Editing a helical minibinder against an alphaproteobacterial secreted protein

The target is a secreted protein from Alphaproteobacteria, possibly a single domain of it: MYCPLRVMIVALSVVSMTACTSGGGDGGTSGGDRPAVTLTSVEPGRFDSSRPGTPIPLATLKTMDERQVTGTFGRPVFQRDEGGVARLLRYRSDACDLDLFLYSNGGTWQVRHAEARDRSLRTLPVDRCAGSVSAQKR

The starting binder is a 68-residue miniprotein: MSDEERAEIVAKLAEEIFSDPKYKKMTKGEKLEFENSKLRDFVIKNPELQKYEDEVLEIFFELKDKNQ

Computed backbone of the complex, before any changes:
């Protein structure tokens, strides 16, 4: 069997790929040698809640109409209606603000976009924020 | 910061938003998302306003209503 020579050639290739992979994977490494940190290193928000609830996936939020939003999250801390076609609802938990953007589609209001920010306005996962808002609704 | 100073700062920001060439071409929903993003980014850059973010929103939309 002449397979031994072919295995040696493949082994050399594997060593090269392993070295490249080790070096490339970590966009989050903040070595002291990165002077351009100010443009690319917006720290993610910190989700820290005393009552986190159960995360509500973004895909689930996007199925909600206005009645489901009110039943799930309660009373918003801020609401803005734009000409009967778009609406911003802002909800607040101890950990975050949840912004829901509802659009009217043939007279039915539906969530189309959502954003979450921590108490310092850093971006958070929407699903965890929504969980905490739901758990803390009045 | 005084209430008058805060209102003046928000008025300047509102003028920048309304004068953006892309803003005039947006749908009402796109405007709402754009305005919310711009207001939050402004508060991030001005930490003294973070405890007044709700007031910043209220003042902005009052000014928008006066411009309609």
């Amino acid at each position: 069997m002449y397979c031994p020579l072919r295995v040696m050639i493949v082994a050399l290739s594997v060593v090269s790929m392993t070295a490249c992979t080790s070096g490339g994977g970590d966009g989050g490494t903040s070595g002291g040698d990165r002077p351009a940190v100010t443009l690319t290193s917006v720290e993610p928000g910190r989700f820290d809640s005393s009552r986190p609830g159960t995360p509500i996936p973004l895909a689930t939020l996007k199925t909600m109409d206005e009645r489901q939003v009110t039943g799930t999250f309660g009373r918003p801390v801020f609401q803005r209606d734009e000409g009967g076609v778009a609406r911003l609802l802002r909800y607040r938990s101890d950990a975050c603000d949840l912004d829901l953007f509802l659009y009217s589609n043939g007279g039915t209001w539906q969530v189309r976009h959502a954003e979450a920010r921590d108490r310092s306005l850093r971006t958070l996962p929407v699903d965890r924020c929504a969980g905490s808002v739901s758990a803390q609704k009045r | 910061m005084s209430d008058e100073e805060r209102a003046e700062i928000v008025a300047k920001l509102a003028e920048e938003i309304f004068s953006d060439p892309k803003y005039k071409k947006m749908t009402k929903g796109e405007k709402l998302e754009f305005e919310n993003s711009k207001l939050r980014d402004f508060v991030i850059k001005n930490p003294e306003l973070q405890k007044y973010e709700d007031e910043v929103l209220e003042i902005f939309f009052e000014l928008k209503d006066k411009n309609q």

The site is a face of strands and adjoining loops, where the target's hydrophobic Phe78, Leu88, Phe101 and Leu121 lie among charged residues such as Arg80, Glu82, Arg90, Arg92, Asp97, Asp99 and Arg117. The binder meets it with helices 2 and 3. Below, residues numbered 77 or higher are the target's, and the rest are the binder's. Every structure and effect described here is computed, and none is measured. Each round is compared with the parent sequence, meaning the best design so far.

Round 1 is F61L, in helix 3, where the binder's Phe61 rests on the target's Phe78 and Arg80. Adding F61L should make binding weaker. Leu61 misses Phe78 and only grazes Arg80, and the salt bridge from Glu53 to Arg90 goes too. A broad ring probably spans the aromatic and arginine side chains better than leucine can.

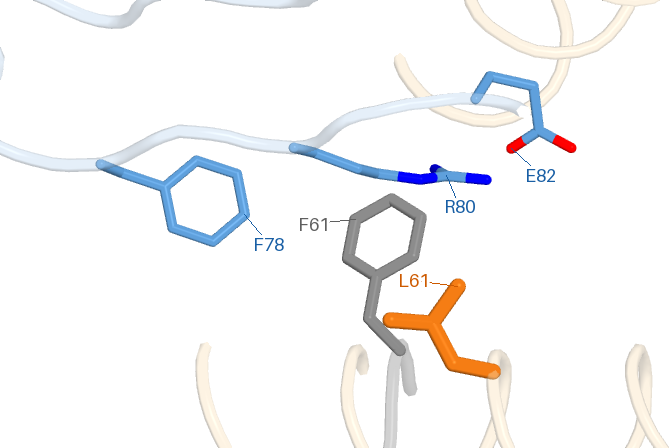
F61L beside the target's Phe78, Arg80 and Glu82, with the old side chain gray, the new one orange and target residues blue. Here and below, any dashes link polar atoms that lie close in one sampled model; the text counts only contacts that most of the models share.

Round 2 is R40W, in helix 2. Arg40 forms salt bridges with Asp97 and Asp99 but lies close to the like charges of Arg90 and Arg117. Here R40W keeps predicted binding about steady, and the parent stays. Trp40 lies against Arg90, Asp97, Arg117 and Leu121 and hydrogen-bonds to Asp99. Added packing and relief from repulsion may offset the lost salt bridges.

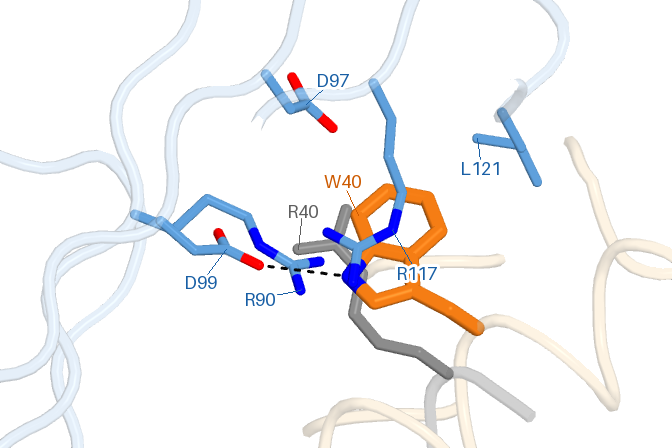
R40W with the target's Arg90, Asp97, Asp99, Arg117 and Leu121.

Round 3 is L32W. In helix 2, Leu32 nestles among Arg80, Glu82, Ala86, Arg87, Leu88 and Phe101. The predicted change in binding is a large decrease. The model cannot place this variant with confidence, so there are no new contacts to read, but tryptophan is plausibly too bulky for the space.

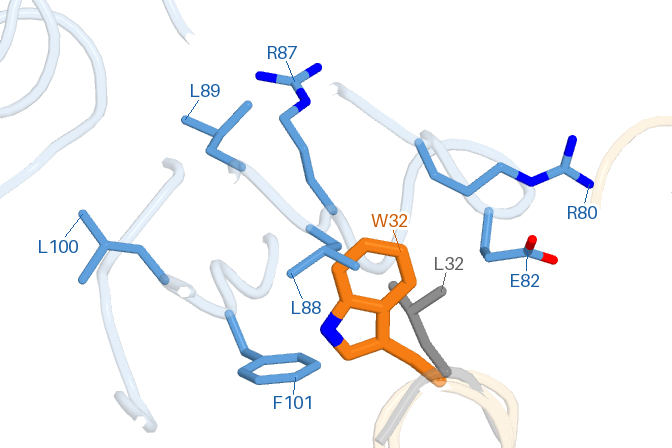
L32W laid onto the parent's pose, near the target's Arg80, Glu82, Leu88 and Phe101.

Round 4 is G29N+E33Q+D65Q. In helix 2, the Gly29 backbone and Glu33 both hydrogen-bond to Tyr103, and Glu33 also touches Phe101 and His113. In helix 3, Asp65 pairs with Arg80. Adding these edits should make binding much weaker. Asn29 reaches Ala86, Arg112 and the Leu102 backbone, but the bonds to Tyr103 vanish and Gln65 merely brushes Arg80. Crowding at position 29 or the lost salt bridge could be responsible.

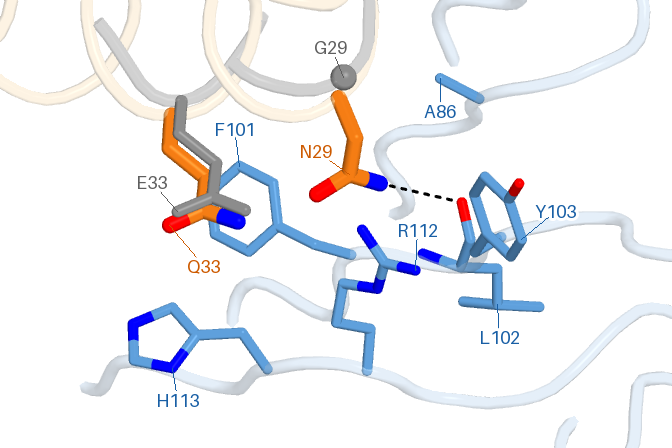
G29N+E33Q with the target's Ala86, Phe101, Leu102, Tyr103, Arg112 and His113.

Round 5 is E53A+F61V+K64R, all in helix 3. Glu53 pairs with Arg90 and touches Leu121, close to Asp97. Phe61 covers Phe78 and Arg80, and Lys64 pairs with Glu82 near Arg80. Here the set sharply lowers predicted binding. Ala53 makes no lasting contact and Val61 loses Phe78, while Arg64 behaves like the lysine. The shortened side chains are the likelier cause.

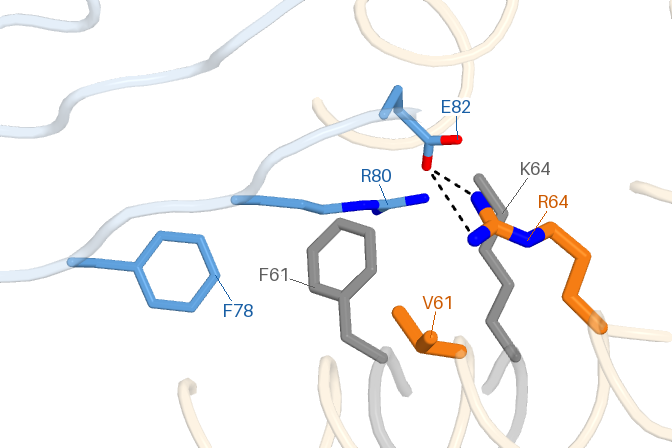
F61V+K64R with the target's Phe78, Arg80 and Glu82.

Round 6 is R40E, reversing the charge that pairs with Asp97 and Asp99 beside Arg90 and Arg117. The predicted change in binding is close to none, and the parent stays. Glu40 now forms salt bridges with Arg90 and Arg117 but sits near Asp99 and Glu115. This patch carries both signs, so either charge seems to meet attraction and repulsion together.

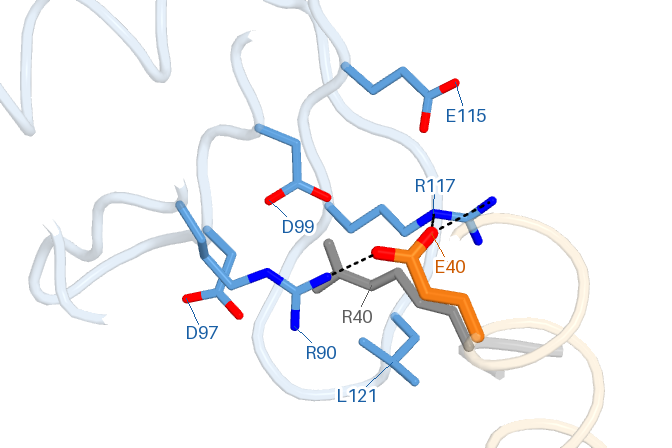
R40E with the target's Arg90, Asp97, Asp99, Glu115 and Arg117.

Round 7 is K28P+L32M+L57Y. Lys28 in helix 2 touches Glu82 and Val85, Leu32 fills the hollow by Leu88 and Phe101, and Leu57 in helix 3 meets Phe78. Adding this trio should weaken binding greatly. Pro28 loses Glu82 and Met32 loses Arg80, although Tyr57 keeps Phe78 and gains a hydrogen bond to Arg90. Proline may disturb the helix, or methionine may fit less well; the effects cannot be separated.

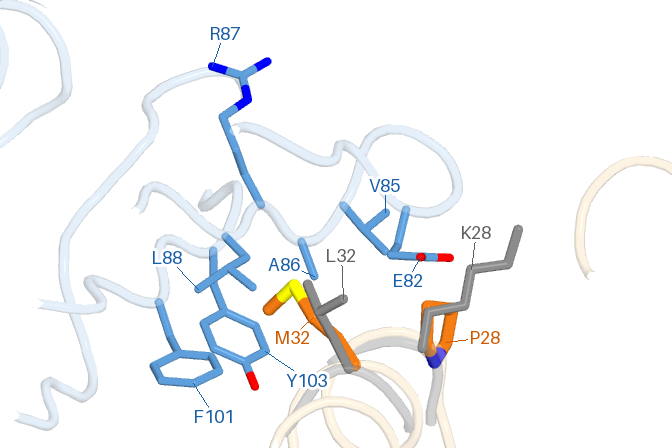
K28P+L32M with the target's Glu82, Val85, Ala86, Leu88 and Phe101.

Round 8 is R40F+Q50Y+K64Y. Arg40 pairs with Asp97 and Asp99, Gln50 in the loop before helix 3 skims Ser120, and Lys64 pairs with Glu82. Here predicted binding falls steeply. Phe40 contacts Arg90, Arg117 and Leu121 but offers the aspartates no polar group. Tyr50 still only skims Ser120, and Tyr64 replaces the salt bridge with a hydrogen bond and packing. Since tryptophan is tolerated at 40, a ring there is unlikely to be the problem in itself, but the lost polar pairings may be.

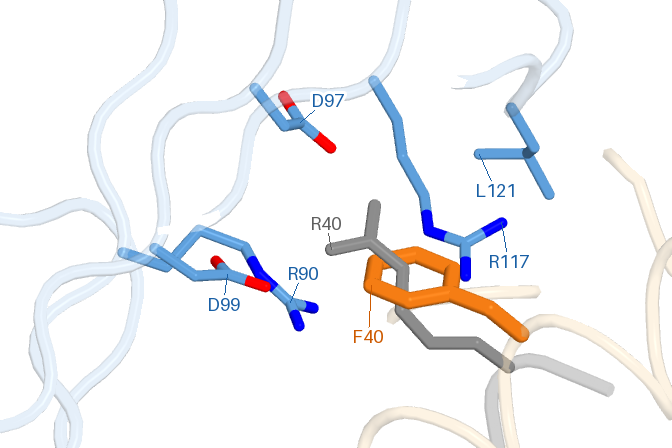
R40F with the target's Arg90, Asp97, Asp99, Arg117 and Leu121.

Round 9 is Q50N+E53M+F61L. Gln50 lies at the edge of Ser120, Glu53 meets Arg90 and Leu121, and Phe61 meets Phe78 and Arg80. The predicted change in binding is a large drop. No reliable arrangement of the complex emerges. F61L is unfavorable alone, and removing the acid at 53 may compound it.

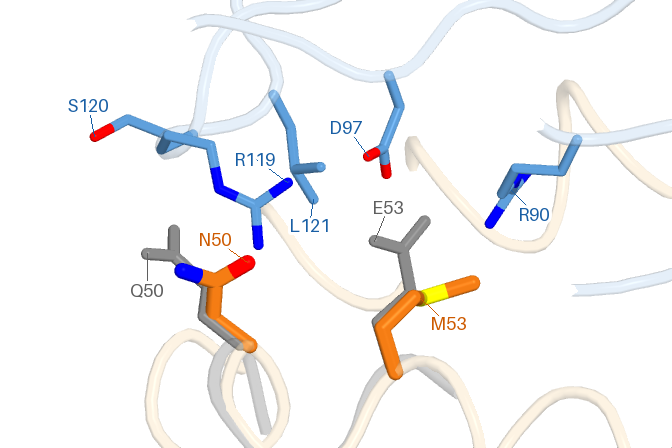
Q50N+E53M laid onto the parent's pose, near the target's Arg90, Asp97, Arg119, Ser120 and Leu121.

Round 10 is L32A+E33R+N36F, along helix 2. Leu32 occupies its hollow, Glu33 meets Phe101, Tyr103 and His113, and Asn36 touches Leu88 and Phe101 while hydrogen-bonding to Arg90 and Asp99. Adding these should make binding far weaker. Ala32 retains only Glu82, and Arg33 bonds to His113 in place of Tyr103. Phe36 lies against Leu88, Asp99 and Phe101 without the hydrogen bonds. An emptied hollow and unpartnered polar groups are both plausible costs.

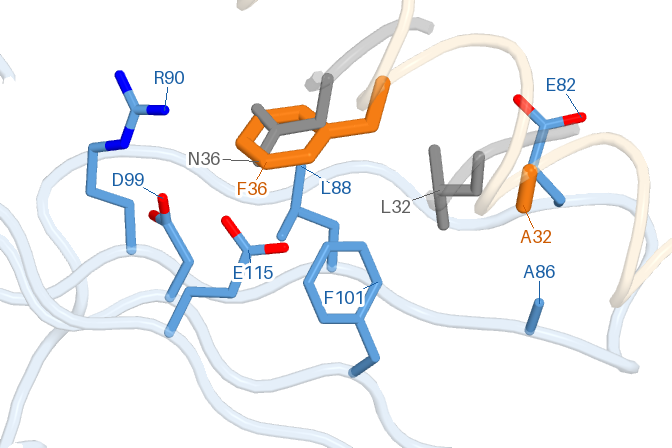
L32A+N36F with the target's Glu82, Leu88, Arg90, Asp99 and Phe101.

Round 11 is E53R+F61E+D65E. Glu53 pairs with Arg90, Phe61 rests on Phe78 and Arg80, and Asp65 pairs with Arg80. Here the combination lowers predicted binding a great deal. Arg53 pairs with Asp97 but approaches Arg92 and Arg119. Glu61 pairs with Arg80 but sits near Glu82 and abandons Phe78, and Glu65 loses steady contact. The new salt bridges apparently cannot repay the repulsion and lost packing.

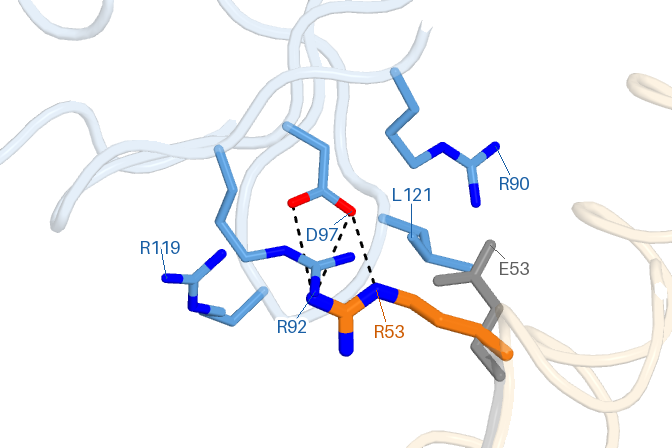
E53R with the target's Arg90, Arg92, Asp97, Arg119 and Leu121.

Round 12 is D54I, in helix 3, where Asp54 forms a salt bridge with Arg92. The predicted change in binding is an increase, and this variant becomes the parent sequence. Ile54 gives up the bridge and settles against Phe78, joining Leu57 and Phe61. Covering more of that ring is probably worth more than a charge pair that must compete with water.

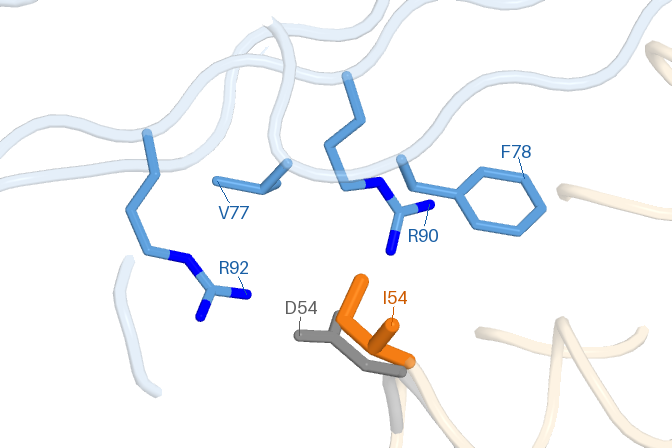
D54I with the old binder laid onto the new pose, beside the target's Val77, Phe78, Arg90 and Arg92.

Round 13 is E33R+E53D+I54L. Glu33 meets Phe101, Tyr103 and His113, Glu53 meets Arg90 and Leu121, and Ile54 touches Phe78. Adding these should make binding little different, so the parent stays. Arg33 keeps Phe101 and His113 without the Tyr103 bond, Asp53 pairs with Arg92, and Leu54 shifts to Val77. Each may be a fair substitute, or gains and losses may cancel.

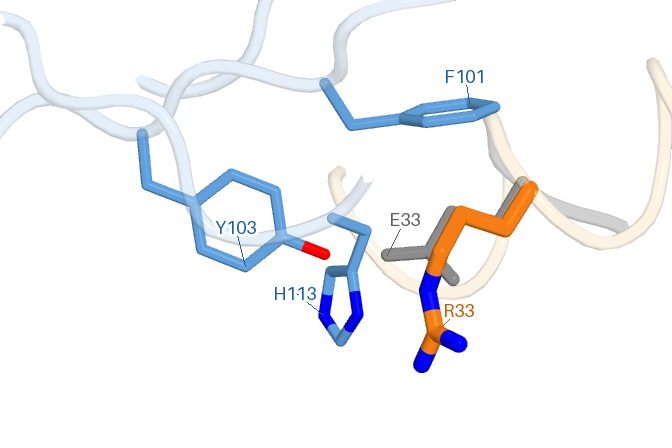
E33R with the target's Phe101, Tyr103 and His113.

Round 14 is R40Y+I44K+E53D. Arg40 pairs with Asp97 and Asp99 near Arg90 and Arg117, Ile44 in helix 2 touches Leu121, and Glu53 pairs with Arg90. Here the set raises predicted binding and joins D54I in the parent sequence. Tyr40 hydrogen-bonds to Arg90, Asp97 and Asp99 and also lies against Arg117 and Leu121. Lys44 keeps Leu121, and Asp53 takes up Arg92, the former partner of Asp54. A neutral hydroxyl that both donates and accepts hydrogen bonds would suit this mixed patch, though no variant isolates the tyrosine's contribution.

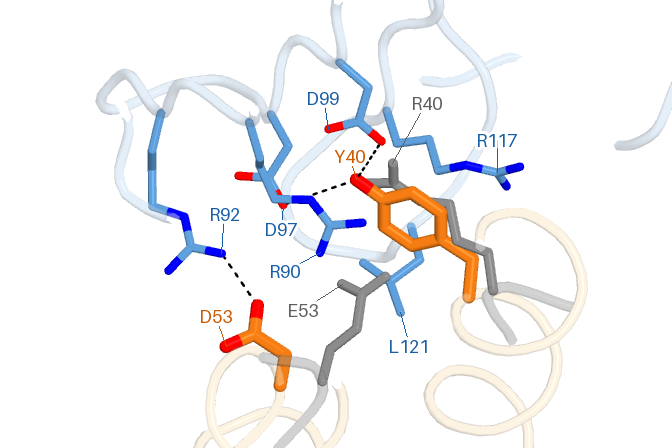
R40Y+E53D with the target's Arg90, Arg92, Asp97, Asp99, Arg117 and Leu121.

Round 15 is Q50K. In the current parent, the loop residue Gln50 leans on Leu121. The predicted change in binding is negligible, and the edit is not kept. Lys50 leaves Leu121 and lightly brushes Arg119 and Ser120, which suggests this rim contact contributes little.

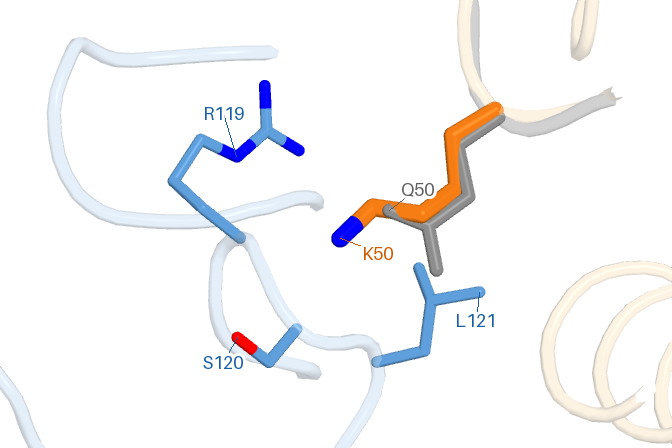
Q50K with the target's Arg119, Ser120 and Leu121.

Round 16 is E33M+Q50K+L63I. Glu33 touches Phe101 and His113 and bonds to Tyr103, near the like-charged Glu115. Gln50 meets Leu121, and Leu63 in helix 3 has no regular target partner. Adding these should leave binding about the same, and the parent stays. Met33 keeps Phe101 and His113, Lys50 bonds to the Arg119 backbone, and Ile63 remains out of contact. Neither position 33 nor Gly29 now bonds to Tyr103, apparently at little net cost.

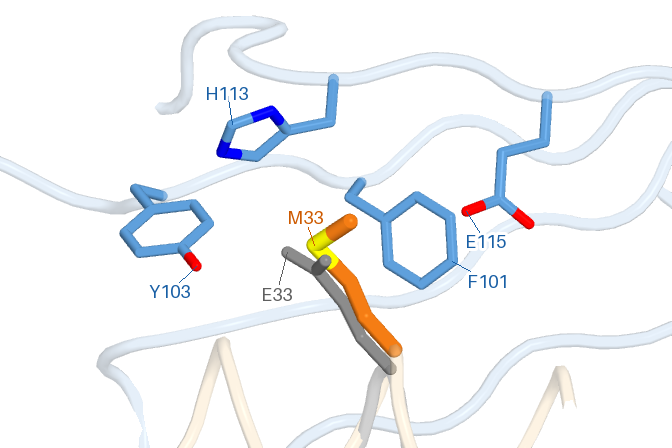
E33M with the target's Phe101, Tyr103, His113 and Glu115.

Round 17 is L32F, at the leucine surrounded by Arg80, Glu82, Ala86, Arg87, Leu88 and Phe101. Here L32F lowers predicted binding sharply. Phe32 keeps those neighbors except Phe101, and in helix 3 Glu58 loses a contact with Phe78. As with tryptophan, the ring probably fits poorly, and it may shift the binder's seating.

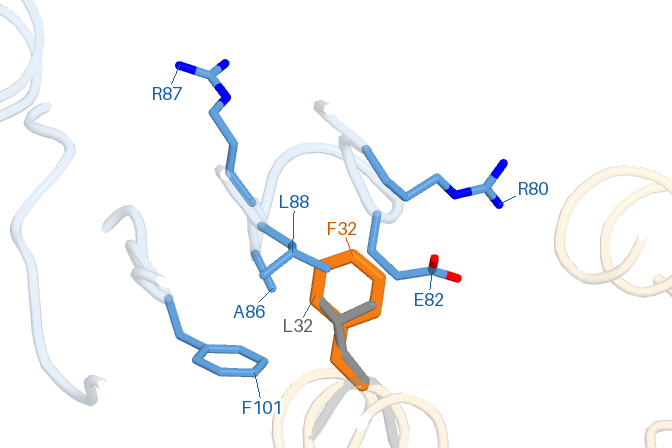
L32F with the old binder laid onto the new pose, among the target's Arg80, Glu82, Ala86, Arg87, Leu88 and Phe101.

Round 18 is E33M alone, replacing the glutamate that meets Phe101, His113 and Tyr103 near Glu115. The predicted change in binding is essentially none, and the parent stays. Met33 preserves the contacts with Phe101 and His113, the Tyr103 bonds from positions 29 and 33 disappear, and the binder's Asp41 gains a salt bridge with Arg117. That bridge and relief from Glu115 may balance the losses.

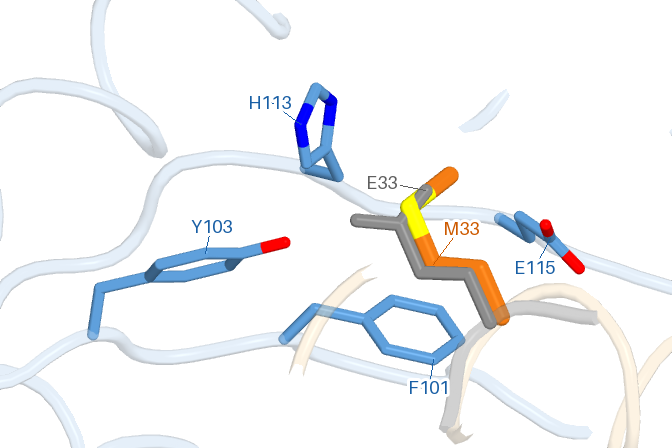
E33M with the target's Phe101, Tyr103, His113 and Glu115.

The best design overall is the round 14 variant, carrying R40Y+I44K+E53D+D54I. It is predicted to bind far better than the start, with a confidently modelled interface. Its sequence is: MSDEERAEIVAKLAEEIFSDPKYKKMTKGEKLEFENSKLYDFVKKNPELQKYDIEVLEIFFELKDKNQ

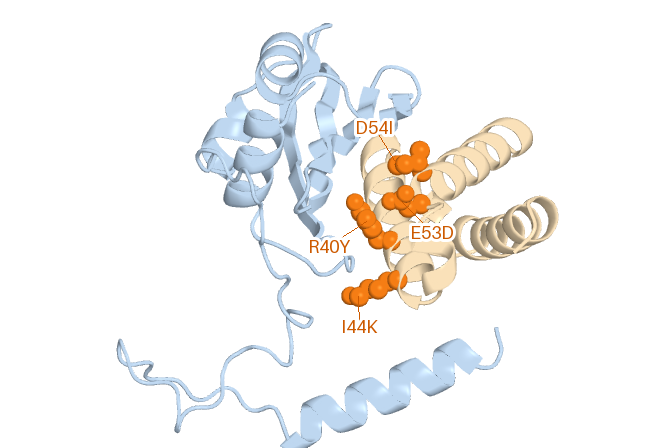
The whole final complex, with the target pale blue, the binder pale orange and side chains that differ from the start shown as orange spheres.

Against this target, the predictions favor two hydrophobic anchors. One is leucine at binder position 32, in the hollow by Leu88 and Phe101, where aromatic replacements are very costly even alone. The other is a helix 3 cluster of Ile54, Leu57 and Phe61 around the target's Phe78, with a ring preferred at 61 and isoleucine preferred over aspartate at 54.

Between them, the favored design meets the mixed charges of Arg90, Asp97 and Asp99 with neutral hydrogen-bonding side chains, Asn36 and Tyr40, and keeps an acid at 53 for Arg92. Evidence for these comes from combined edits, as does the case for keeping Lys28, Gly29 and the charge pairs from Lys64 to Glu82 and Asp65 to Arg80. Position 33 accepts other long side chains that reach Phe101 and His113, and position 50 tolerates lysine. The predictions argue against resizing Leu32, uncovering Phe78, or stripping several polar pairings at once, and they show no gain from simply reversing the charge at 40.